User: How can a minibinder grip a helical surface where nonpolar side chains lie among hydroxyl groups and charges? The target is a PH domain-containing protein from Streptomyces.

Target sequence: MDDKDERRQWLMEVHAERDRLLPLRSEATRTTIGMLRGNAAHASQPDLVPYLNLTYLMAVKEGRGEDELMAFALSLANWAVSAVVDLAQHTNRTVEQVLDSYETAIMAAAEAEAEADEEDRADQADEEQP

Starting binder: SVDTDVLIPFINAVIDIIAEAVRTDDAEGGERAFEVARRRFSAAVAPEDKDDGRKVIRLLLRQFRKIVGHFARERRRQ

Computed backbone of the complex, before any changes:
């Protein structure tokens, strides 16, 4: 087999792989947008959202298979990075500053929940004492 | 594999049906809405994908009943 035939075969394989990957990207993007819209539409039911997200992923796996689920997970990560980059640019911050502010807000919310639980416990103890 | 253009609208419809049934505490209304969505999905699934389509339907119906039932029980505890 000469080098020209090997090079031609390799190029055909590369093009076939590219053709297989293109529909996967588009489908993963549509799946990601669909899930984000669903989350936004049901933000008023935050206890429900994790169950809806899990159901979405299970249905994608069942209807499209494990490889499509993995492509969806990668798509979700890429869109999250893009959203954080866009937010950083709109607010004149670095990506790290945006991530730090989000982490700070999560920690503050967790502390507020813990303090509220402590107060509820204390109030309940006072009510039960004769 | 079910075509994405057929699968995703069905998943979105079922997600909305679950959320509405939980919000309104109306499992029976949710079951009726699910049946409408299922019929539309079944009609749109290509013949070669019918087995995958049935698996998706069974999974989503099971999820609907589990989730709606869970939150109905949580509501009664309050």
């Amino acid at each position: 087999m000469d080098d020209k035939d090997e090079r031609r075969q390799w190029l055909m394989e590369v093009h076939a792989e590219r053709d297989r990957l293109l529909p996967l990207r588009s489908e993963a993007t549509r799946t990601t947008i669909g899930m984000l819209r669903g989350n936004a539409a049901h933000a008023s039911q935050p206890d429900l959202v994790p169950y809806l997200n899990l159901t979405y992923l299970m249905a994608v796996k069942e209807g499209r298979g494990e490889d499509e689920l993995m492509a969806f997970a990668l798509s979700l990560a890429n869109w999250a990075v893009s959203a954080v980059v866009d937010l950083a640019q709109h607010t004149n911050r670095t990506v790290e500053q945006v991530l730090d502010s989000y982490e700070t807000a999560i920690m503050a919310a967790a502390e507020a929940e813990a303090e509220a639980d402590e107060e509820d416990r204390a109030d309940q103890a006072d009510e039960e004492q004769p | 594999s079910v075509d994405t253009d057929v699968l995703i609208p069905f998943i979105n419809a079922v997600i909305d049906i679950i959320a509405e049934a939980v919000r309104t505490d109306d499992a029976e209304g949710g079951e009726r809405a699910f049946e409408v969505a299922r019929r539309r999905f079944s009609a749109a699934v290509a013949p070669e994908d019918k087995d995958d389509g049935r698996k998706v339907i069974r999974l989503l119906l099971r999820q609907f009943r589990k989730i709606v039932g869970h939150f109905a029980r949580e509501r009664r505890r309050q």

Advisor: It has to cover nonpolar surface while leaving polar groups a partner or access to water. This binder approaches with its first and third helices and its N-terminal loop. All structures and outcomes here are computed predictions, untested by experiment.

User: What does A19Y+L59R do?

Advisor: Predicted binding stays about level. In helix 1, Tyr19 trades alanine's backbone hydrogen bond to target Gln45 for a bond to Ser44 and broader packing. In helix 3, Arg59 forms a salt bridge with target Glu62 but leaves Ala59. Gains and losses may cancel, and the starting binder remains the parent sequence.

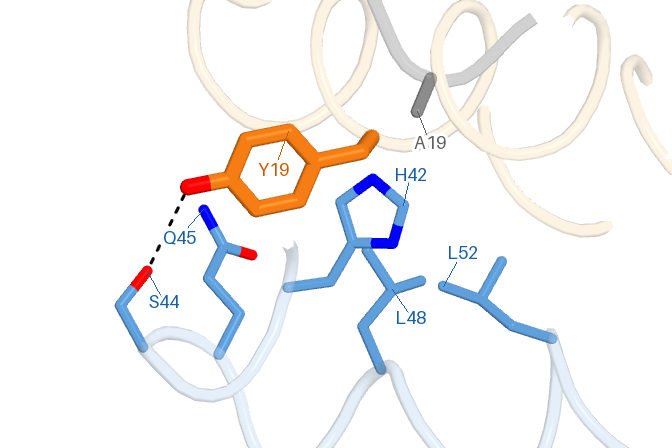
A19Y is shown with the old side chain gray, the new one orange, and target His42, Ser44, Gln45, Leu48 and Leu52 blue. The close-ups each come from a single predicted structure, whose polar contacts are dashed; only those that persist from model to model count as bonds in the text.

User: And V56K?

Advisor: The modelled interface is no better or worse. Like valine, this helix 3 lysine lies against target Glu62, adding a bond to its backbone and contact with Ala59. However, binder Val2 loses its backbone hydrogen bonds. The mutation is not kept.

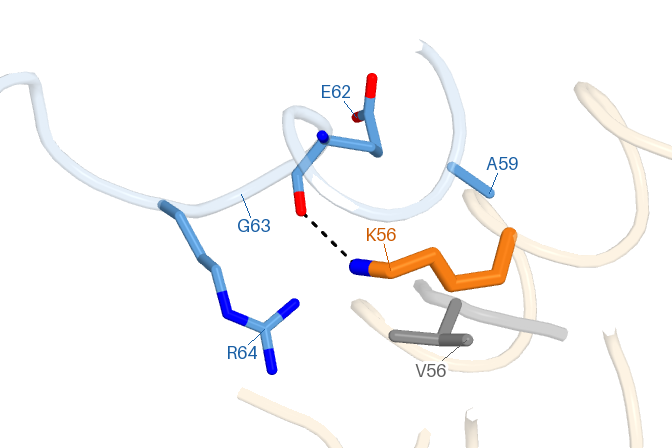
V56K is shown with target Ala59, Glu62, Gly63 and Arg64.

User: What about D16A?

Advisor: It leaves predicted binding essentially unchanged. Asp16 in helix 1 hydrogen-bonds to target His42, which alanine only grazes, so that bond seems dispensable. The parent sequence stands.

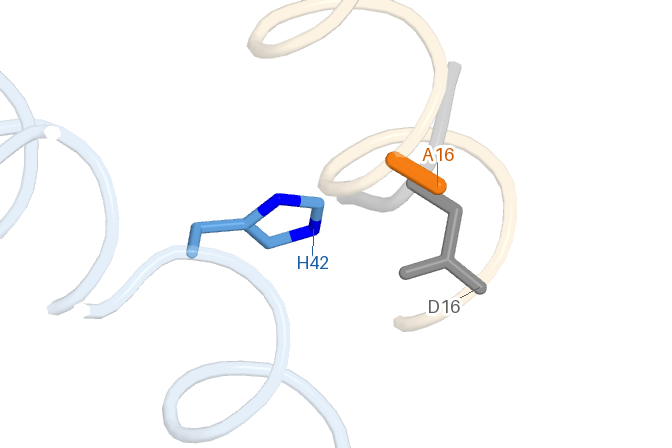
D16A appears beside target His42.

User: How does L7S+A19H fare?

Advisor: This mutant is predicted to weaken binding sharply and is dropped. Leu7 in helix 1 rests against target Gly63 and Arg64, whereas serine finds no lasting contact. Binder His19 touches target His42, Gln45 and Leu48 but lacks alanine's backbone bond. Losing leucine's bulk is a plausible cause, though the pair cannot establish it.

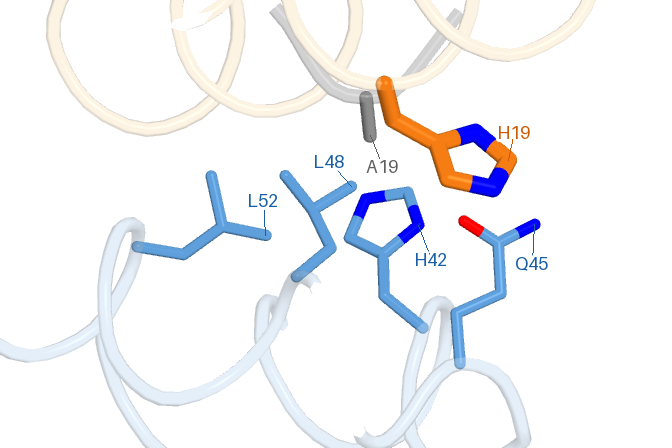
A19H is shown with target His42, Gln45, Leu48 and Leu52.

User: What happens with V2D+V22L?

Advisor: The modelled interface deteriorates, so both valines stay. Val2 in the loop bonds through its backbone to target Gly63 and Arg64, while aspartate disengages, perhaps because its charge prefers water. In helix 1, Leu22 keeps valine's contact with target Leu48, but binder Ala19 loses its bond to target Gln45. Either mutation could contribute.

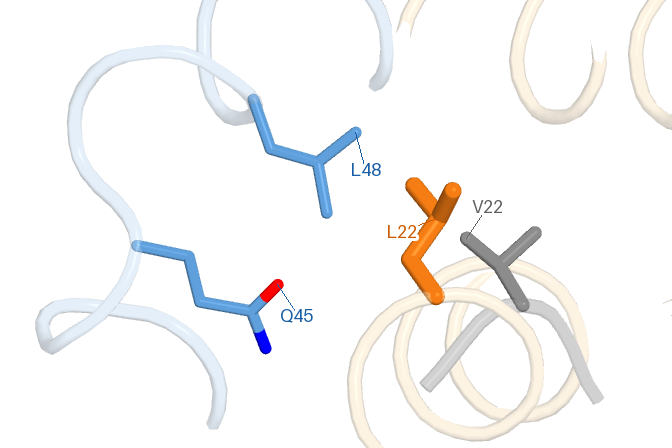
V22L appears with target Gln45 and Leu48.

User: And L7Y+I15M?

Advisor: Expected binding hardly shifts, and neither is kept. Binder Tyr7 leaves target Gly63 but stays on Arg64 and hydrogen-bonds to Thr31. In helix 1, Met15 retains isoleucine's contacts with target Leu52 and Thr55 while losing Tyr56.

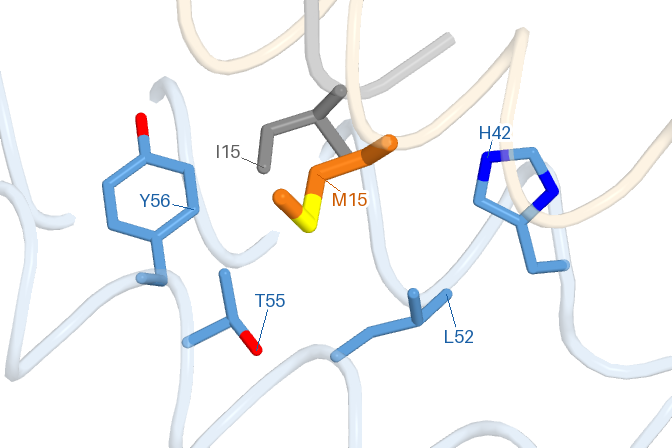
I15M is shown with target His42, Leu52, Thr55 and Tyr56.

User: What does I15Q do?

Advisor: It is predicted to strengthen binding. Glutamine still lies against target Leu52 and Tyr56, and it hydrogen-bonds to the Leu52 backbone, which isoleucine's side chain cannot do. Its methylenes probably preserve enough packing while its amide satisfies a polar group. I15Q joins the parent sequence.

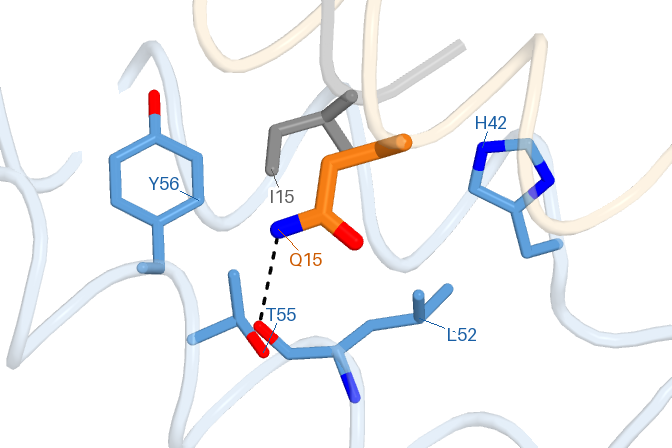
I15Q is shown with target His42, Leu52, Thr55 and Tyr56.

User: How about N12W+Q15Y?

Advisor: The modelled interface deteriorates severely, and the pair is discarded. In helix 1, Asn12 had bonded to target Tyr56, and Gln15 to the target's Leu52 backbone. The rings lose both bonds while reaching further, tryptophan to target Gly34, Met35 and Gly38, tyrosine to Gly38 and His42. Crowding or lost polar pairing may outweigh the added contact.

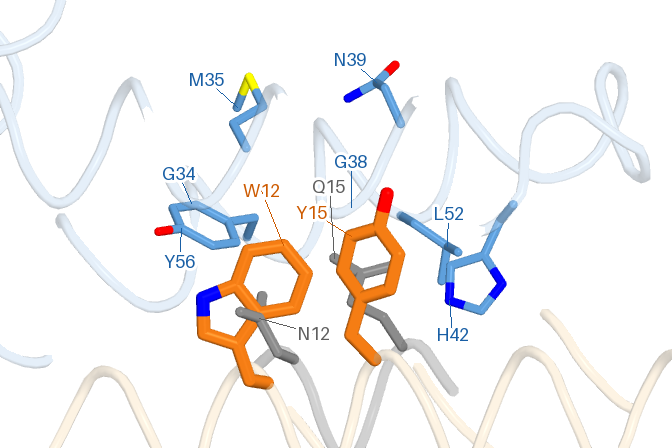
N12W+Q15Y appears with target Gly34, Met35, Gly38, Asn39, His42, Leu52 and Tyr56.

User: And A19V?

Advisor: Predicted binding holds steady. Valine keeps the contact with target His42 and reaches Leu48, but loses the backbone bond to Gln45, apparently an even exchange. Alanine stays.

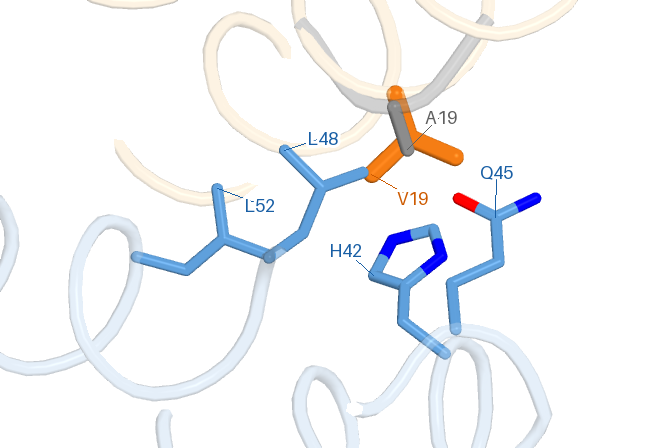
A19V is shown with target His42, Gln45, Leu48 and Leu52.

User: What comes of I11S?

Advisor: Little changes in predicted binding. Ile11 in helix 1 sits against target Tyr56 and Ala59, while serine reaches only Tyr56, and binder Asn12 loses its hydrogen bond. The contacts do not explain this tolerance. Isoleucine is retained.

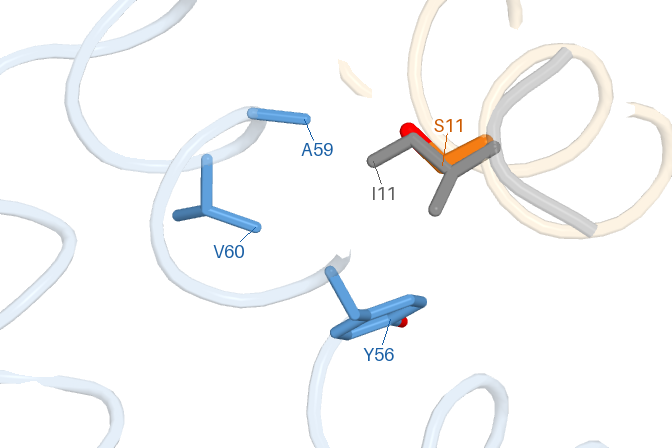
I11S appears with target Tyr56, Ala59 and Val60.

User: What about A19P+V22T?

Advisor: This mutant is predicted to diminish binding greatly and is set aside. Binder Pro19 touches target His42 and Gln45 without the backbone bond, and Thr22 loses valine's already marginal contacts. Binder Ile18 also leaves target Leu52. Proline may distort helix 1, although its effect is not isolated.

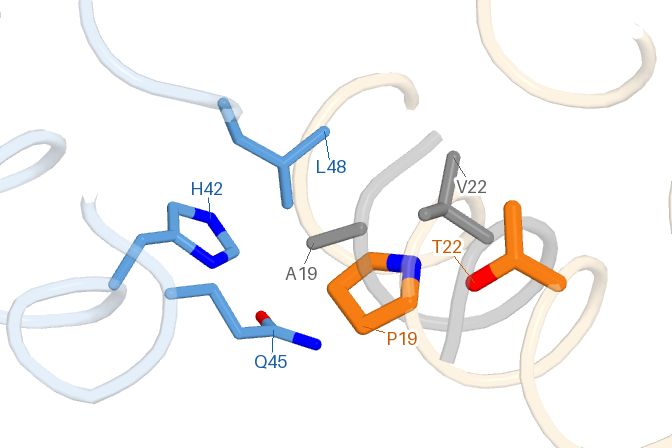
A19P+V22T is shown with target His42, Gln45 and Leu48.

User: And I11F?

Advisor: Binding is predicted to weaken drastically, so isoleucine stays. Phenylalanine adds target Val60 to the Tyr56 and Ala59 contacts, but binder Gln15 loses its bond to target Leu52, and binder Leu60 leaves target Ala59. Since serine is tolerated, the ring probably takes up too much room.

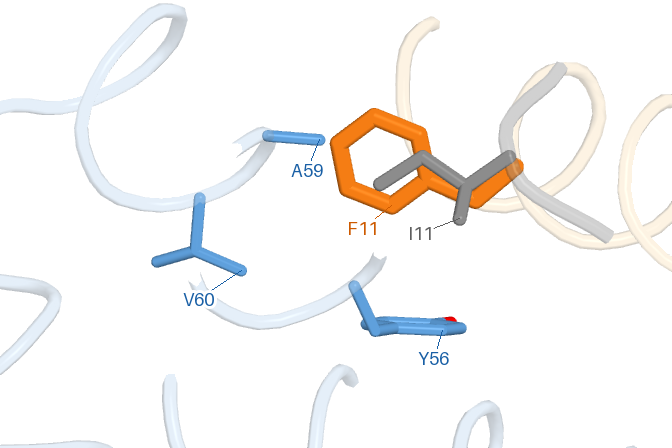
I11F appears with target Tyr56, Ala59 and Val60.

User: How does L59V+Q63L fare?

Advisor: The modelled interface improves. In helix 3, Leu63 gives up glutamine's hydrogen bond to target Thr55 but covers Leu54 as well as Thr55 and Met58. The smaller Val59 keeps target Met58 and Glu62 while releasing Ala59. A better nonpolar fit may be responsible, though credit belongs to the pair. Both join I15Q in the parent sequence.

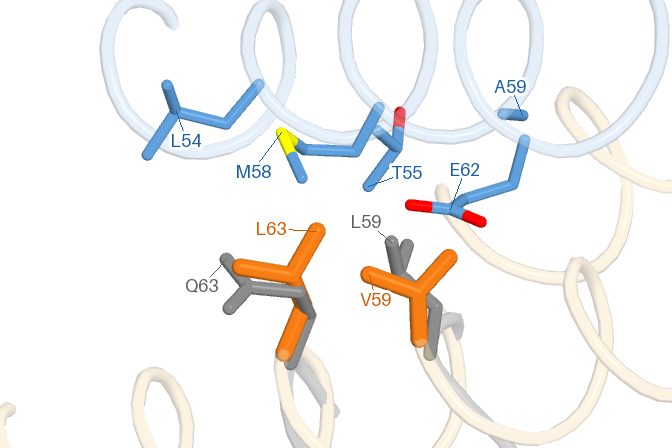
L59V+Q63L is shown with target Leu54, Thr55, Met58, Ala59 and Glu62.

User: What does D3N+L63I do?

Advisor: It makes no clear difference to predicted binding and is not adopted. Either residue at loop position 3 only brushes target Arg64. Binder Ile63 covers the same patch as leucine, suggesting that either shape fits, although binder His70 loses its hold on target Tyr51.

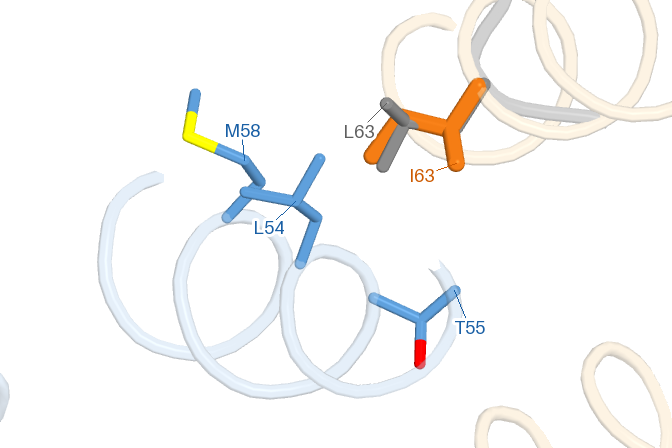
L63I appears with target Leu54, Thr55 and Met58.

User: And T4V+P9A?

Advisor: Modelled binding is much the same, so the parent sequence stands. In helix 1, Thr4 hydrogen-bonds to target Glu27 and Arg64, whereas valine simply leans on Glu27, suggesting those bonds add little. Binder position 9 has no stable target contact either way.

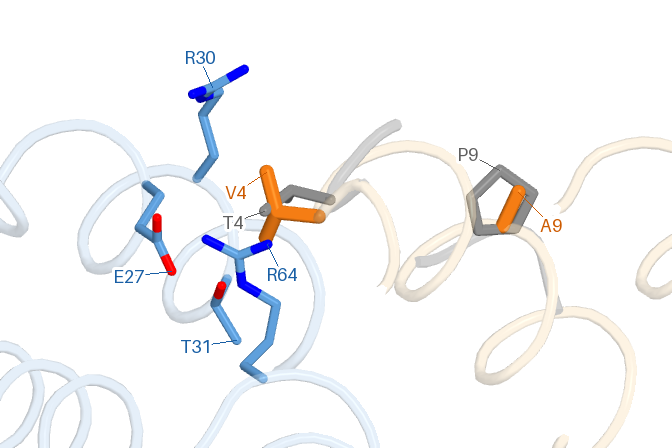
T4V+P9A is shown with target Glu27, Arg30, Thr31 and Arg64.

User: What about D51P+G69R?

Advisor: The predicted effect is negligible. Neither helix 3 position engages the target before or after, which may explain why such different chemistry is tolerated. Neither mutation is kept.

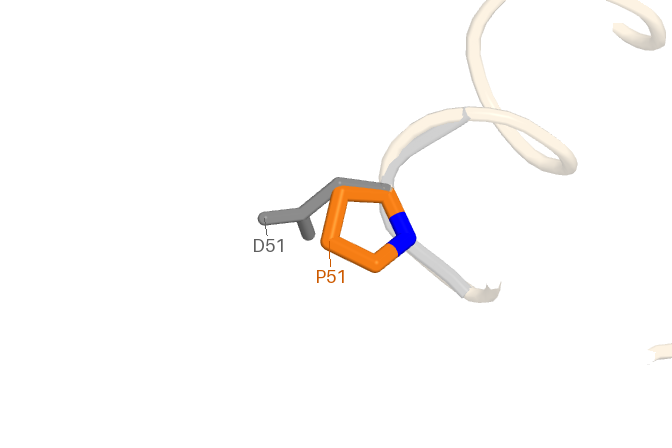
D51P is shown with the old binder laid onto the new pose and no target residue near enough to draw.

User: How about K55R+F64H?

Advisor: Expected binding stays level, and the pair is left out. In helix 3, Lys55 scarcely reaches target Glu62, while arginine forms a salt bridge with it and bonds to its backbone. Competition from water may limit the benefit. Binder position 64 makes no sustained target contact with either side chain.

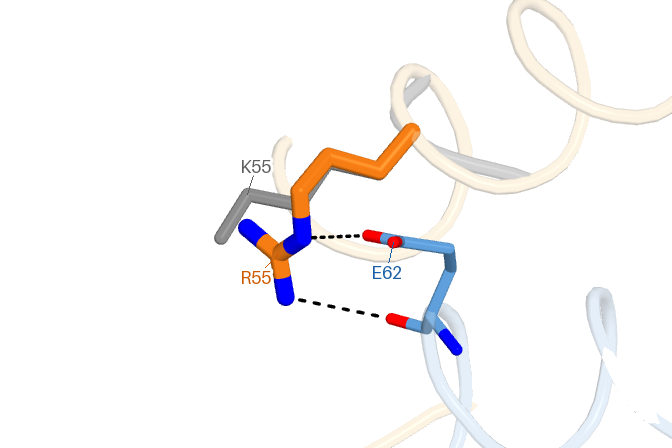
K55R appears beside target Glu62.

User: What happens with V2I?

Advisor: The modelled interface is about as good as before. Isoleucine reproduces valine's packing against target Gly63 and its backbone bonds to Gly63 and Arg64, so the extra carbon seems to add nothing. Valine stays.

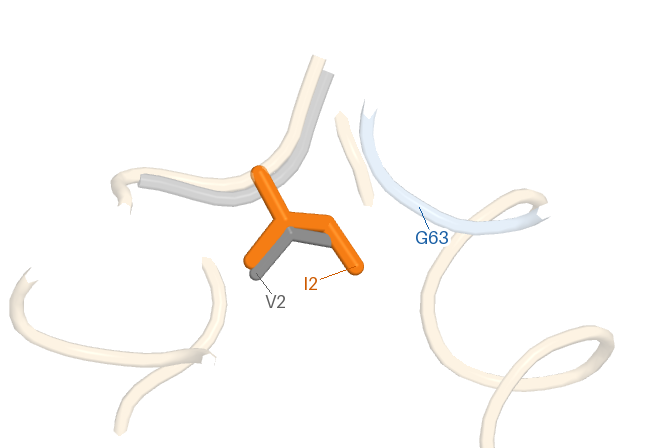
V2I is shown beside target Gly63.

User: And F64H alone?

Advisor: Predicted binding is essentially unaffected. Neither ring holds a contact with the target, and phenylalanine remains.

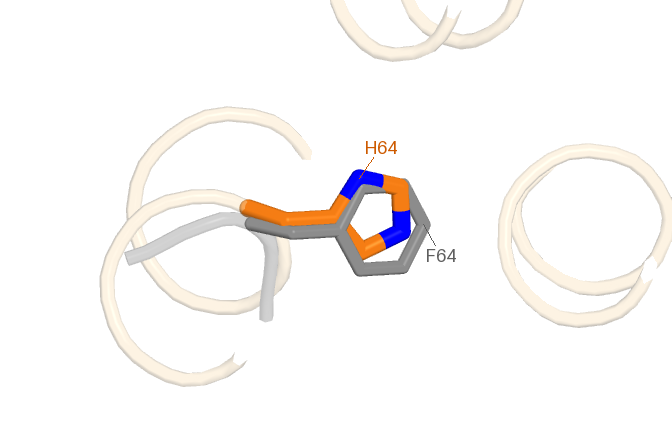
F64H is shown with no target residue close enough to draw.

User: Which design comes out best overall?

Advisor: The one carrying I15Q+L59V+Q63L. Together these mutations are predicted to boost binding greatly over the start, and the interface is modelled with confidence.

Final binder: SVDTDVLIPFINAVQDIIAEAVRTDDAEGGERAFEVARRRFSAAVAPEDKDDGRKVIRVLLRLFRKIVGHFARERRRQ

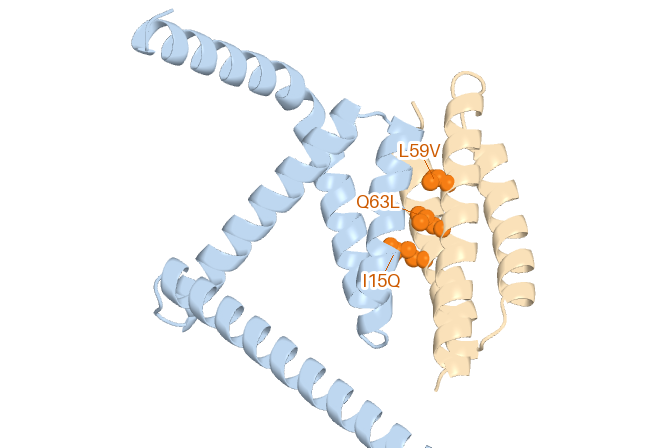
The whole final complex shows the target in pale blue and the binder in pale orange, with side chains that differ from the start as orange spheres.

User: What does this target want from a binder?

Advisor: The predictions favor close packing along the target helix from Asp47 to Arg64, with a well-placed polar group. In binder helix 1, that means Gln15, which both covers target Leu52 and bonds to its backbone and to Thr55. Position 11 suits a small or medium side chain, and position 7 probably needs bulk against target Arg64.

In helix 3, they favor compact Val59 paired with an aliphatic residue at 63, around target Met58. Binder Ile67, His70 and Phe71 surround target Tyr51, though these positions are never varied. In the loop, valine or isoleucine at position 2 sits well against target Gly63.

The predictions argue against phenylalanine at binder position 11. On the evidence of paired mutations only, they also disfavor large rings at 12 and 15, serine at 7, aspartate at 2 and proline at 19. Mutants that add a salt bridge to target Glu62 bring no clear predicted gain.